# Nanobody designs against a halobacterial output domain

The target was a halobacterial output domain-containing protein from Haloferacales.

Target sequence: MQPPVTNQHKIAPPVSATVGVVETVASIKGVRESDLQPLAEAVDTDFLDWLFEGTETTESPYAVVFSYSGYEITVRSDRTLTLRPK

Starting nanobody, numbered sequentially along the chain: QVQLVESGGGLVQPGGSLRLSCAASGFTFSDYYMNWYRQVPGQGLEWVTSIDTDGDTKYADSVKGRFTVSRDNPKSTVSLQMNSLKPEDTGVYYCMAFNRLLLKQPHWGQGTQVTVSS

Backbone model:
């Protein structure tokens, strides 16, 4: 039995949003991180990383959605990561 | 007082074009990279494109080849030319300014509605 295709993951501190997305996608696809498209080509990585900094010092209700490596990815300010196959 | 004001949204048929504009004030525009995000009800903000302080551009895969972002630093404006519009481009488009070096809270506009429908 295969795990569900749509998964919710938590990116634990101190891992950045950029690193957490790439690691999670590489793990799900069974590839090395170096085999993936650079995340900066799909999304503003500085803004993504700011989401996690904002959660530590201010309330930030943001969720950012983008397409990356065949998934629709949602990153939330609470460090939650959701992947949906496209 | 920081202000970003988007304009140029509207209703357009599939295959049509629109040009969005974002007028900025209250900050040193040339120090900020500028972004367009869009939102569809029930979803988060989807990144569309960015243009950095040097004028280098990046695009989401879903809009590459169809959208072109540009900035005019003397006029403190960023523009988004949207061609070959599709129904899935429908949403509220927000201009956003972010200072990479300071990683401070982004500045957001109020948004402009783009609707692509027969």
């Amino acid at each position: 039995m295969q795990p569900p295709v749509t998964n919710q993951h938590k990116i634990a501190p101190p891992v950045s949003a950029t690193v957490g997305v790439v690691e999670t996608v590489a793990s799900i696809k069974g590839v090395r991180e170096s085999d993936l498209q650079p995340l900066a080509e799909a999304v503003d990585t500085d803004f993504l990383d700011w989401l996690f900094e904002g959660t530590e010092t201010t309330e930030s209700p943001y969720a950012v959605v983008f397409s990356y490596s065949g998934y629709e990815i949602t990153v939330r300010s609470d460090r939650t990561l959701t992947l949906r196959p496209k | 007082q920081v202000q970003l004001v988007e304009s140029g949204g509207g209703l357009v048929q599939p295959g049509g074009s629109l040009r969005l504009s974002c007028a900025a004030s209250g900050f040193t525009f040339s120090d900020y990279y500028m972004n367009w995000y869009r939102q569809v009800p029930g979803q988060g903000l989807e990144w569309v494109t960015s243009i950095d302080t040097d004028g280098d551009t990046k695009y989401a895969d879903s809009v590459k080849g169809r959208f072109t972002v540009s900035r005019d630093n003397p006029k403190s404006t960023v523009s988004l030319q949207m061609n070959s519009l599709k129904p899935e481009d429908t949403g509220v488009y927000y201009c956003m300014a972010f200072n990479r070096l300071l990683l401070k809270q982004p500045h957001w506009g109020q948004g402009t509605q783009v609707t692509v429908s027969s």

Every structure and binding outcome here was computed, and nothing was measured.

## Design 1: R100L

In the binder's CDR3, R100 packed against target D46 and formed a salt bridge with it. All told, the R100L variant was predicted to bind more weakly. It had no reliable pose, probably because leucine offers a carboxylate neither charge nor hydrogen bonds.

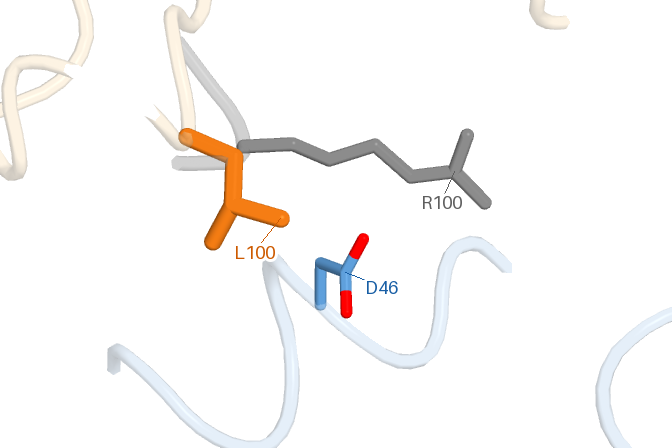
R100L laid onto the earlier design's pose near target D46, with the old side chain gray, the new one orange and target residues blue. Here and below, any dashes link polar atoms that lie close in one sampled model; the text goes by what most predictions agree on, which may be fewer bonds.

## Design 2: P106A

CDR3 residue P106 rested against target F47 and W50. P106A was classified as reducing predicted affinity. The binder could not be placed with confidence. Alanine may have given up both the ring's fit against these aromatics and its restraint on the loop.

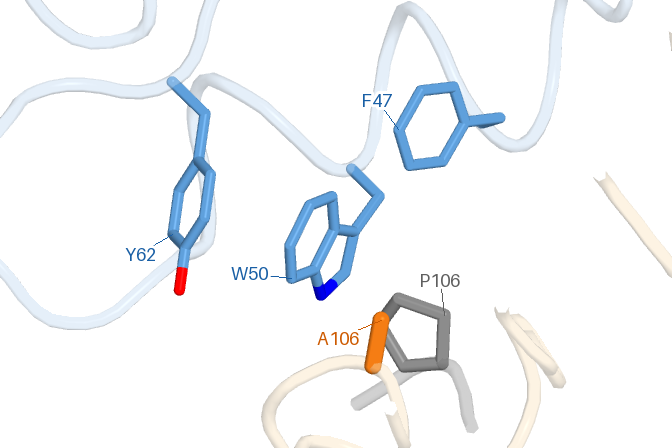
P106A with target F47, W50 and Y62.

## Design 3: P106F

This edit put an aromatic ring where P106 met target F47 and W50. Set against the incumbent, P106F was a weaker predicted binder. Again no dependable pose emerged, suggesting that hydrophobic bulk could not substitute for proline's shape.

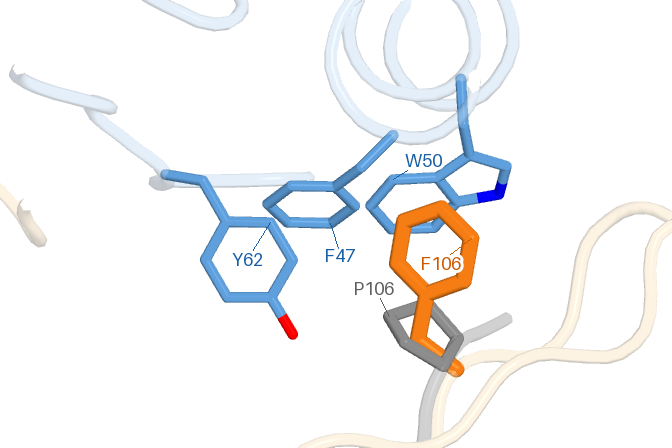
P106F laid onto the earlier design's pose, with target F47, W50 and Y62.

## Design 4: L103V

L103, in CDR3, only grazed target D46 and W50. I'd call L103V a loss for predicted binding, so the starting design remained the incumbent. The variant's pose was uncertain. Such light contacts explained little, though a shorter, beta-branched side chain may have suited the loop poorly.

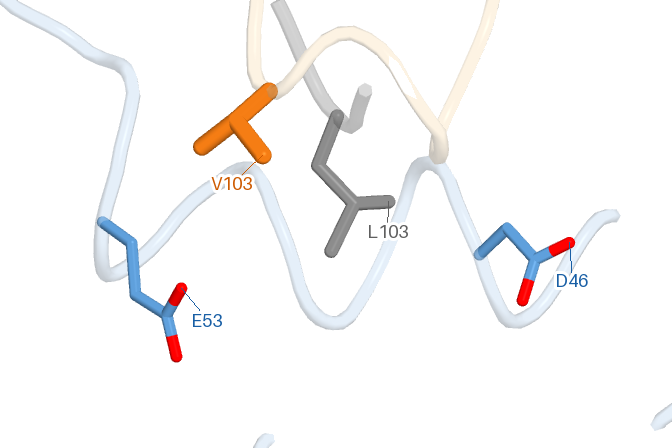
L103V with target D46 and E53.

## Design 5: Q105E

Q105, also in CDR3, lay against target W50. Overall, the Q105E variant was predicted to bind more strongly, and it became the incumbent. Glutamate, nearly identical in shape to glutamine, kept the same packing, so its contacts did not account for the gain.

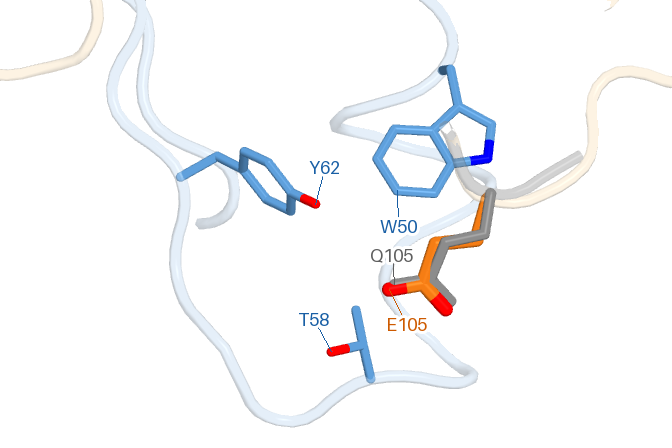
Q105E with target W50, T58 and Y62.

## Design 6: L103R

In the new incumbent, the backbone of L103 hydrogen-bonded to target W50. L103R was classified as enhancing predicted affinity and was carried forward. Arginine kept that bond, added another to the backbone of target D46, and formed salt bridges with target D46 and E53. Its length and positive charge probably let it engage both acids on this helical surface.

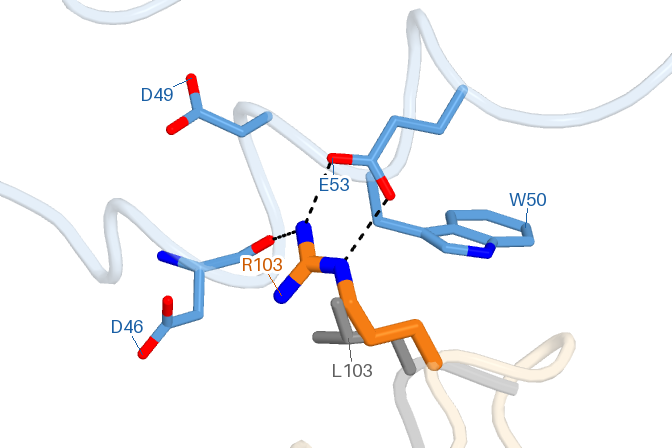
L103R with target D46, D49, W50 and E53.

## Design 7: R100H

Binder R100 now formed salt bridges with target D44 and D46 and packed on the latter. Compared with the incumbent, R100H was a stronger predicted binder, and it was kept alongside Q105E and L103R. Histidine hydrogen-bonded to both aspartates and still packed on D46. A compact hydrogen-bond donor apparently served well here without a full positive charge.

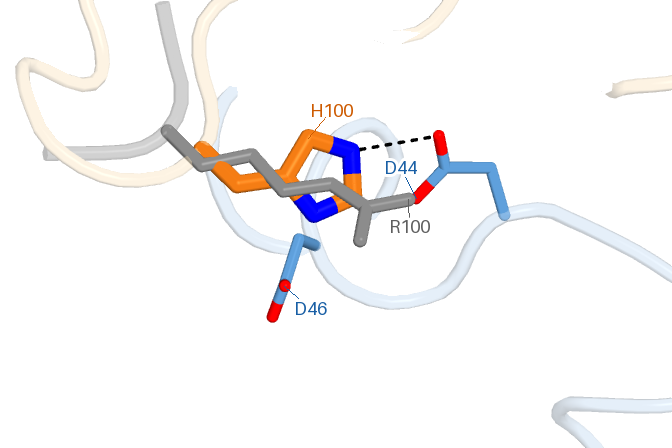
R100H with target D44 and D46.

## Design 8: F98I

CDR3 residue F98 packed against target D46, F47 and W50. I'd call F98I a large loss for predicted binding. Isoleucine reached only F47, and binder R103 lost its salt bridge to D46 and its backbone bond to W50. The phenyl ring probably both filled this site and helped position the rest of the loop.

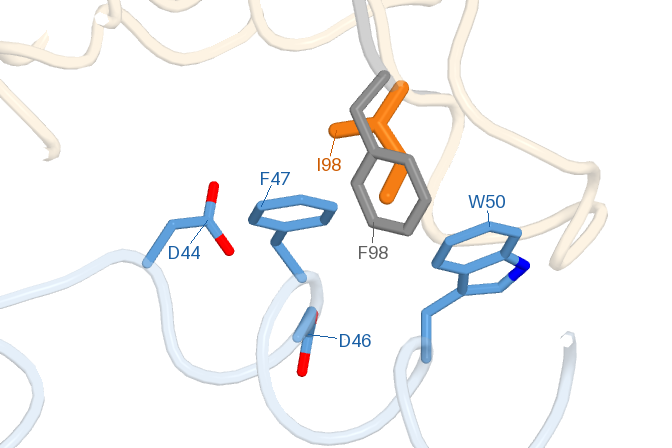
F98I with target D44, D46, F47 and W50.

## Design 9: K58T

In CDR2, K58 hydrogen-bonded to the backbone of target A40. On balance, the K58T variant was predicted to bind about as well, and the incumbent stayed. Threonine merely brushed A40, so the lysine's bond seemed to contribute little.

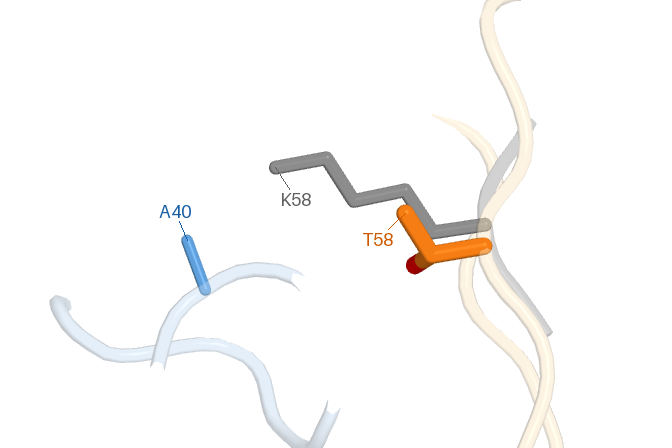
K58T with target A40.

## Design 10: P106V

Binder P106 still sat against target F47 and W50. P106V was classified as sharply reducing predicted affinity. Valine touched both aromatics, but binder H100 lost its hydrogen bond to target D46 and binder E105 came off W50. Together with the alanine and phenylalanine results, this suggested that proline held CDR3 in shape for its neighbours.

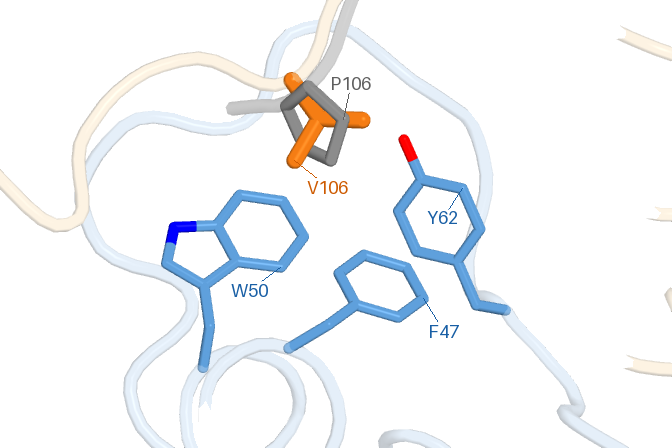
P106V with target F47, W50 and Y62.

## Design 11: K104R

K104, in CDR3, made only glancing contact with target W50. Set against the incumbent, K104R was a roughly equivalent predicted binder and was not adopted. Arginine touched W50 just as lightly, consistent with an exchange of long, positive side chains at the interface's edge.

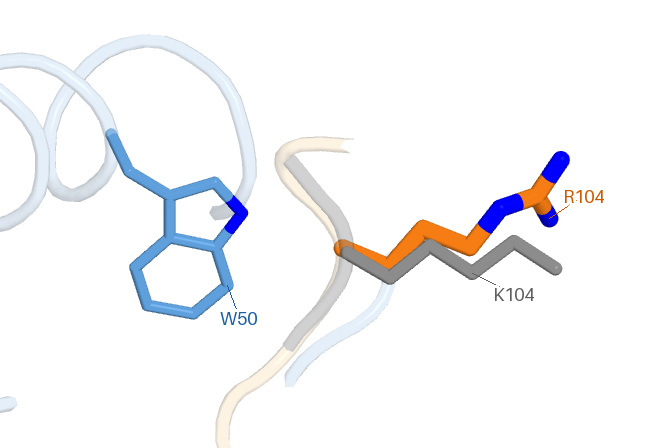
K104R with target W50.

## Design 12: R103E

Binder R103 formed salt bridges with target D46 and E53, while its backbone bonded to target W50. I'd call R103E a major setback for predicted binding. No trustworthy pose was found. Reversing the charge likely turned attraction to the two acids into repulsion.

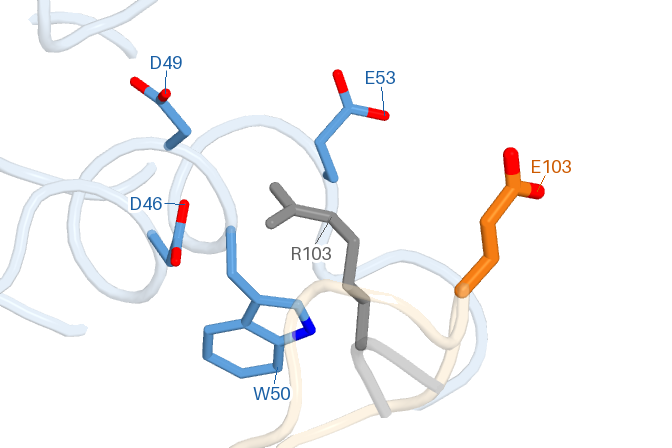
R103E with target D46, D49, W50 and E53.

## Design 13: E105H

Binder E105 packed on target W50. All told, the E105H variant was predicted to bind more weakly. Histidine kept that contact and gained both packing and a hydrogen bond with target Y62, so the contacts did not explain the decline. Glutamate had outperformed two largely neutral residues here, hinting that its charge mattered.

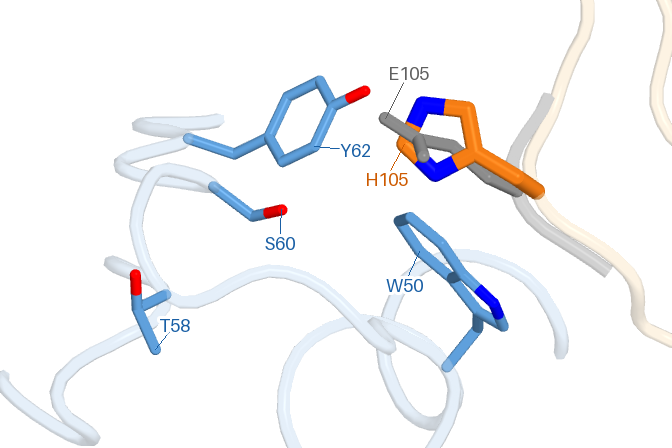
E105H with target W50, T58, S60 and Y62.

## Design 14: F98K

This edit replaced the ring of F98, which lay against target D46, F47 and W50, with a flexible, positive chain. F98K was classified as greatly reducing predicted affinity. The model could not settle on a pose. Despite the nearby aspartate, lysine probably supplied too little flat, nonpolar surface for the two aromatics.

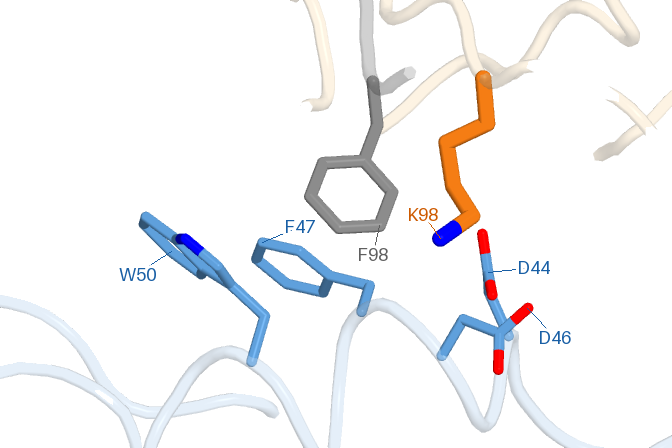
F98K with target D44, D46, F47 and W50.

## Design 15: M96F

M96, at the base of CDR3, packed on target F47. Relative to the incumbent, M96F was a far weaker predicted binder. Phenylalanine still touched F47, leaving no lost contact to blame. A rigid, bulkier ring may have fitted poorly where methionine could bend.

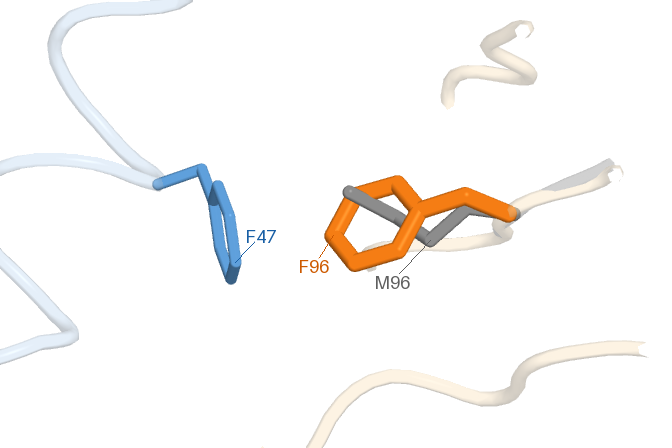
M96F with target F47.

## Design 16: R103N

Here a short, neutral amide replaced R103, which paired with target D46 and E53 and bonded through its backbone to target W50. I'd call R103N a heavy loss for predicted binding. The backbone bond survived, but both salt bridges vanished. Polarity alone was apparently no substitute for arginine's reach and charge.

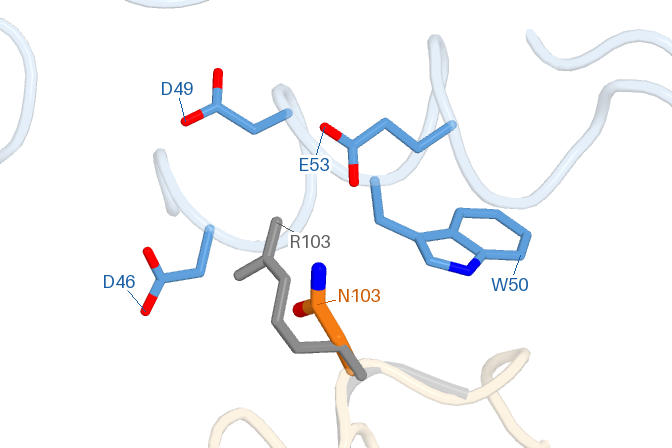
R103N with target D46, D49, W50 and E53.

## Design 17: F98Y

This edit added a hydroxyl to F98, the binder ring touching target D46, F47 and W50. Overall, the F98Y variant was predicted to bind much more weakly. Tyrosine kept D46 and F47 but lost W50, while binder R103 lost its backbone bond to W50 and its salt bridge to target E53. With isoleucine and lysine also disfavored, the site seemed to need phenylalanine's particular size and nonpolar character.

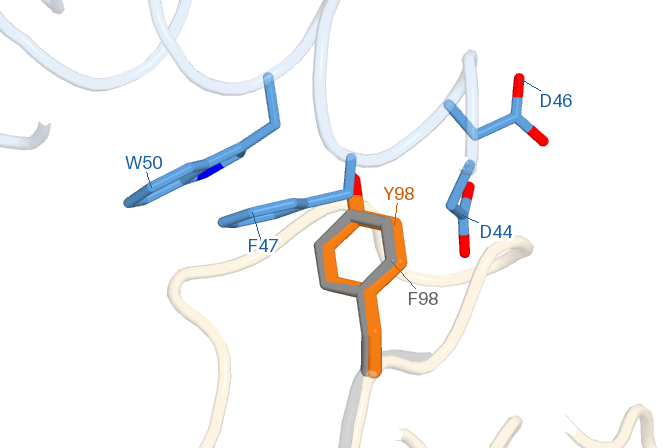
F98Y with target D44, D46, F47 and W50.

## Design 18: H100D

Binder H100 hydrogen-bonded to target D44 and D46 and packed on D46. H100D was classified as strongly reducing predicted affinity. Aspartate still packed there but lost both bonds and put a negative charge close to D46. Repulsion and the missing donor likely outweighed the new packing of binder R103 on target E53.

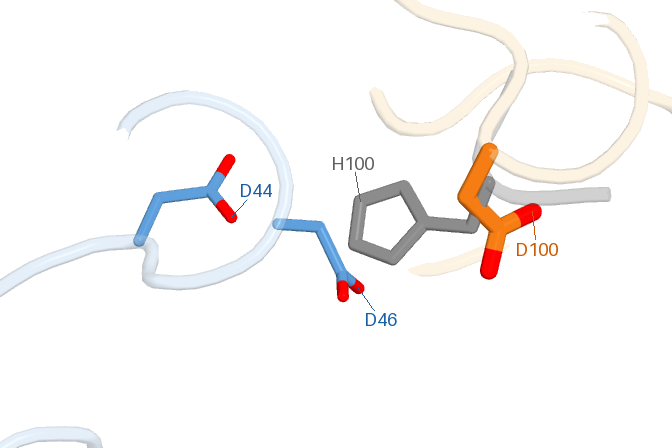
H100D with target D44 and D46.

## Design 19: Y59E

Y59, in CDR2, only skimmed target E41. Set against the incumbent, Y59E was a comparable predicted binder and was not retained. Glutamate made no persistent contact with the target, suggesting that this position was peripheral.

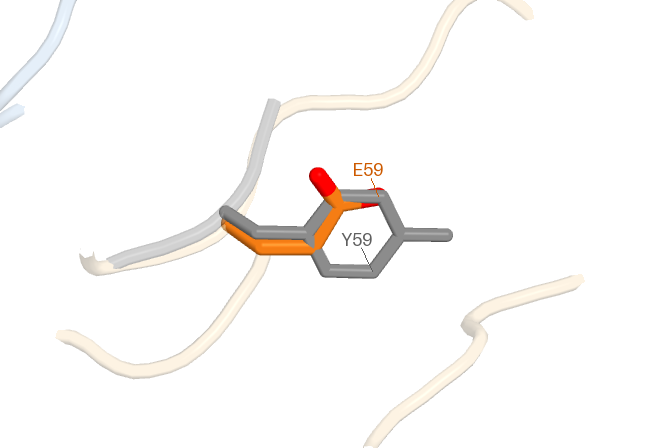
Close-up of Y59E, with no target residue near enough to be drawn.

## The final design

The best design overall was design 7, carrying Q105E+L103R+R100H. It was predicted to bind far more strongly than the starting nanobody, and its interface was modelled with confidence.

Final sequence: QVQLVESGGGLVQPGGSLRLSCAASGFTFSDYYMNWYRQVPGQGLEWVTSIDTDGDTKYADSVKGRFTVSRDNPKSTVSLQMNSLKPEDTGVYYCMAFNHLLRKEPHWGQGTQVTVSS

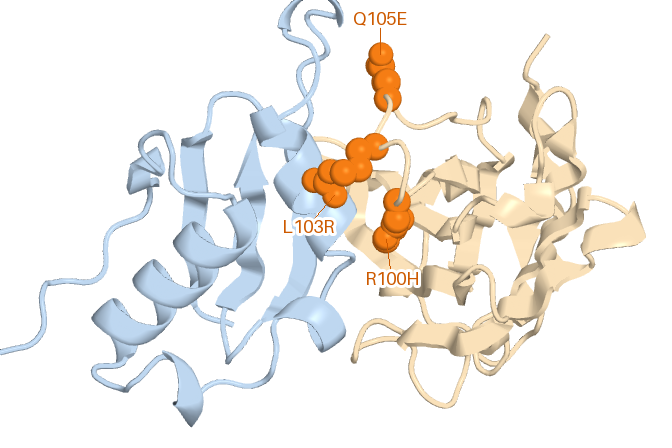
The whole final complex, with the target pale blue, the binder pale orange and the side chains that differ from the start as orange spheres.

## What this target wants from a binder

The predictions favored a closely fitted nonpolar core against target F47 and W50. Binder M96 met F47, while F98 and P106 met both rings. Position 96 did better with flexible methionine than with phenylalanine, position 98 preferred phenylalanine even to tyrosine, and position 106 preferred proline to every alternative tried.

Around that core, the predictions favored partners for the target's acids. Binder position 100 did best with histidine, hydrogen-bonding to target D44 and D46, and position 103 with a long, positive arginine spanning target D46 and E53. Glutamate was preferred at binder position 105, beside target W50, for reasons the contacts left unclear.

The binder's framework supplied the rest of the modelled interface, though no edit tested it. L45 paired backbone to backbone with target strand residues A63 and V65, and W47 did so with V65 while packing on target A42 and V43. Binder E46 lay against target V65, binder Y37 against target F47, and binder W108 packed on and hydrogen-bonded to target Y62. Binder positions 58, 59 and 104 each tolerated the one edit tried.

The predictions argued against negative charge at binder positions 100 and 103, leucine at 100, short side chains at 103, and reshaping the core at 96, 98 or 106. Keeping or adding a local contact did not guarantee better predicted binding, and edits at 98 and 106 could cost contacts elsewhere in CDR3.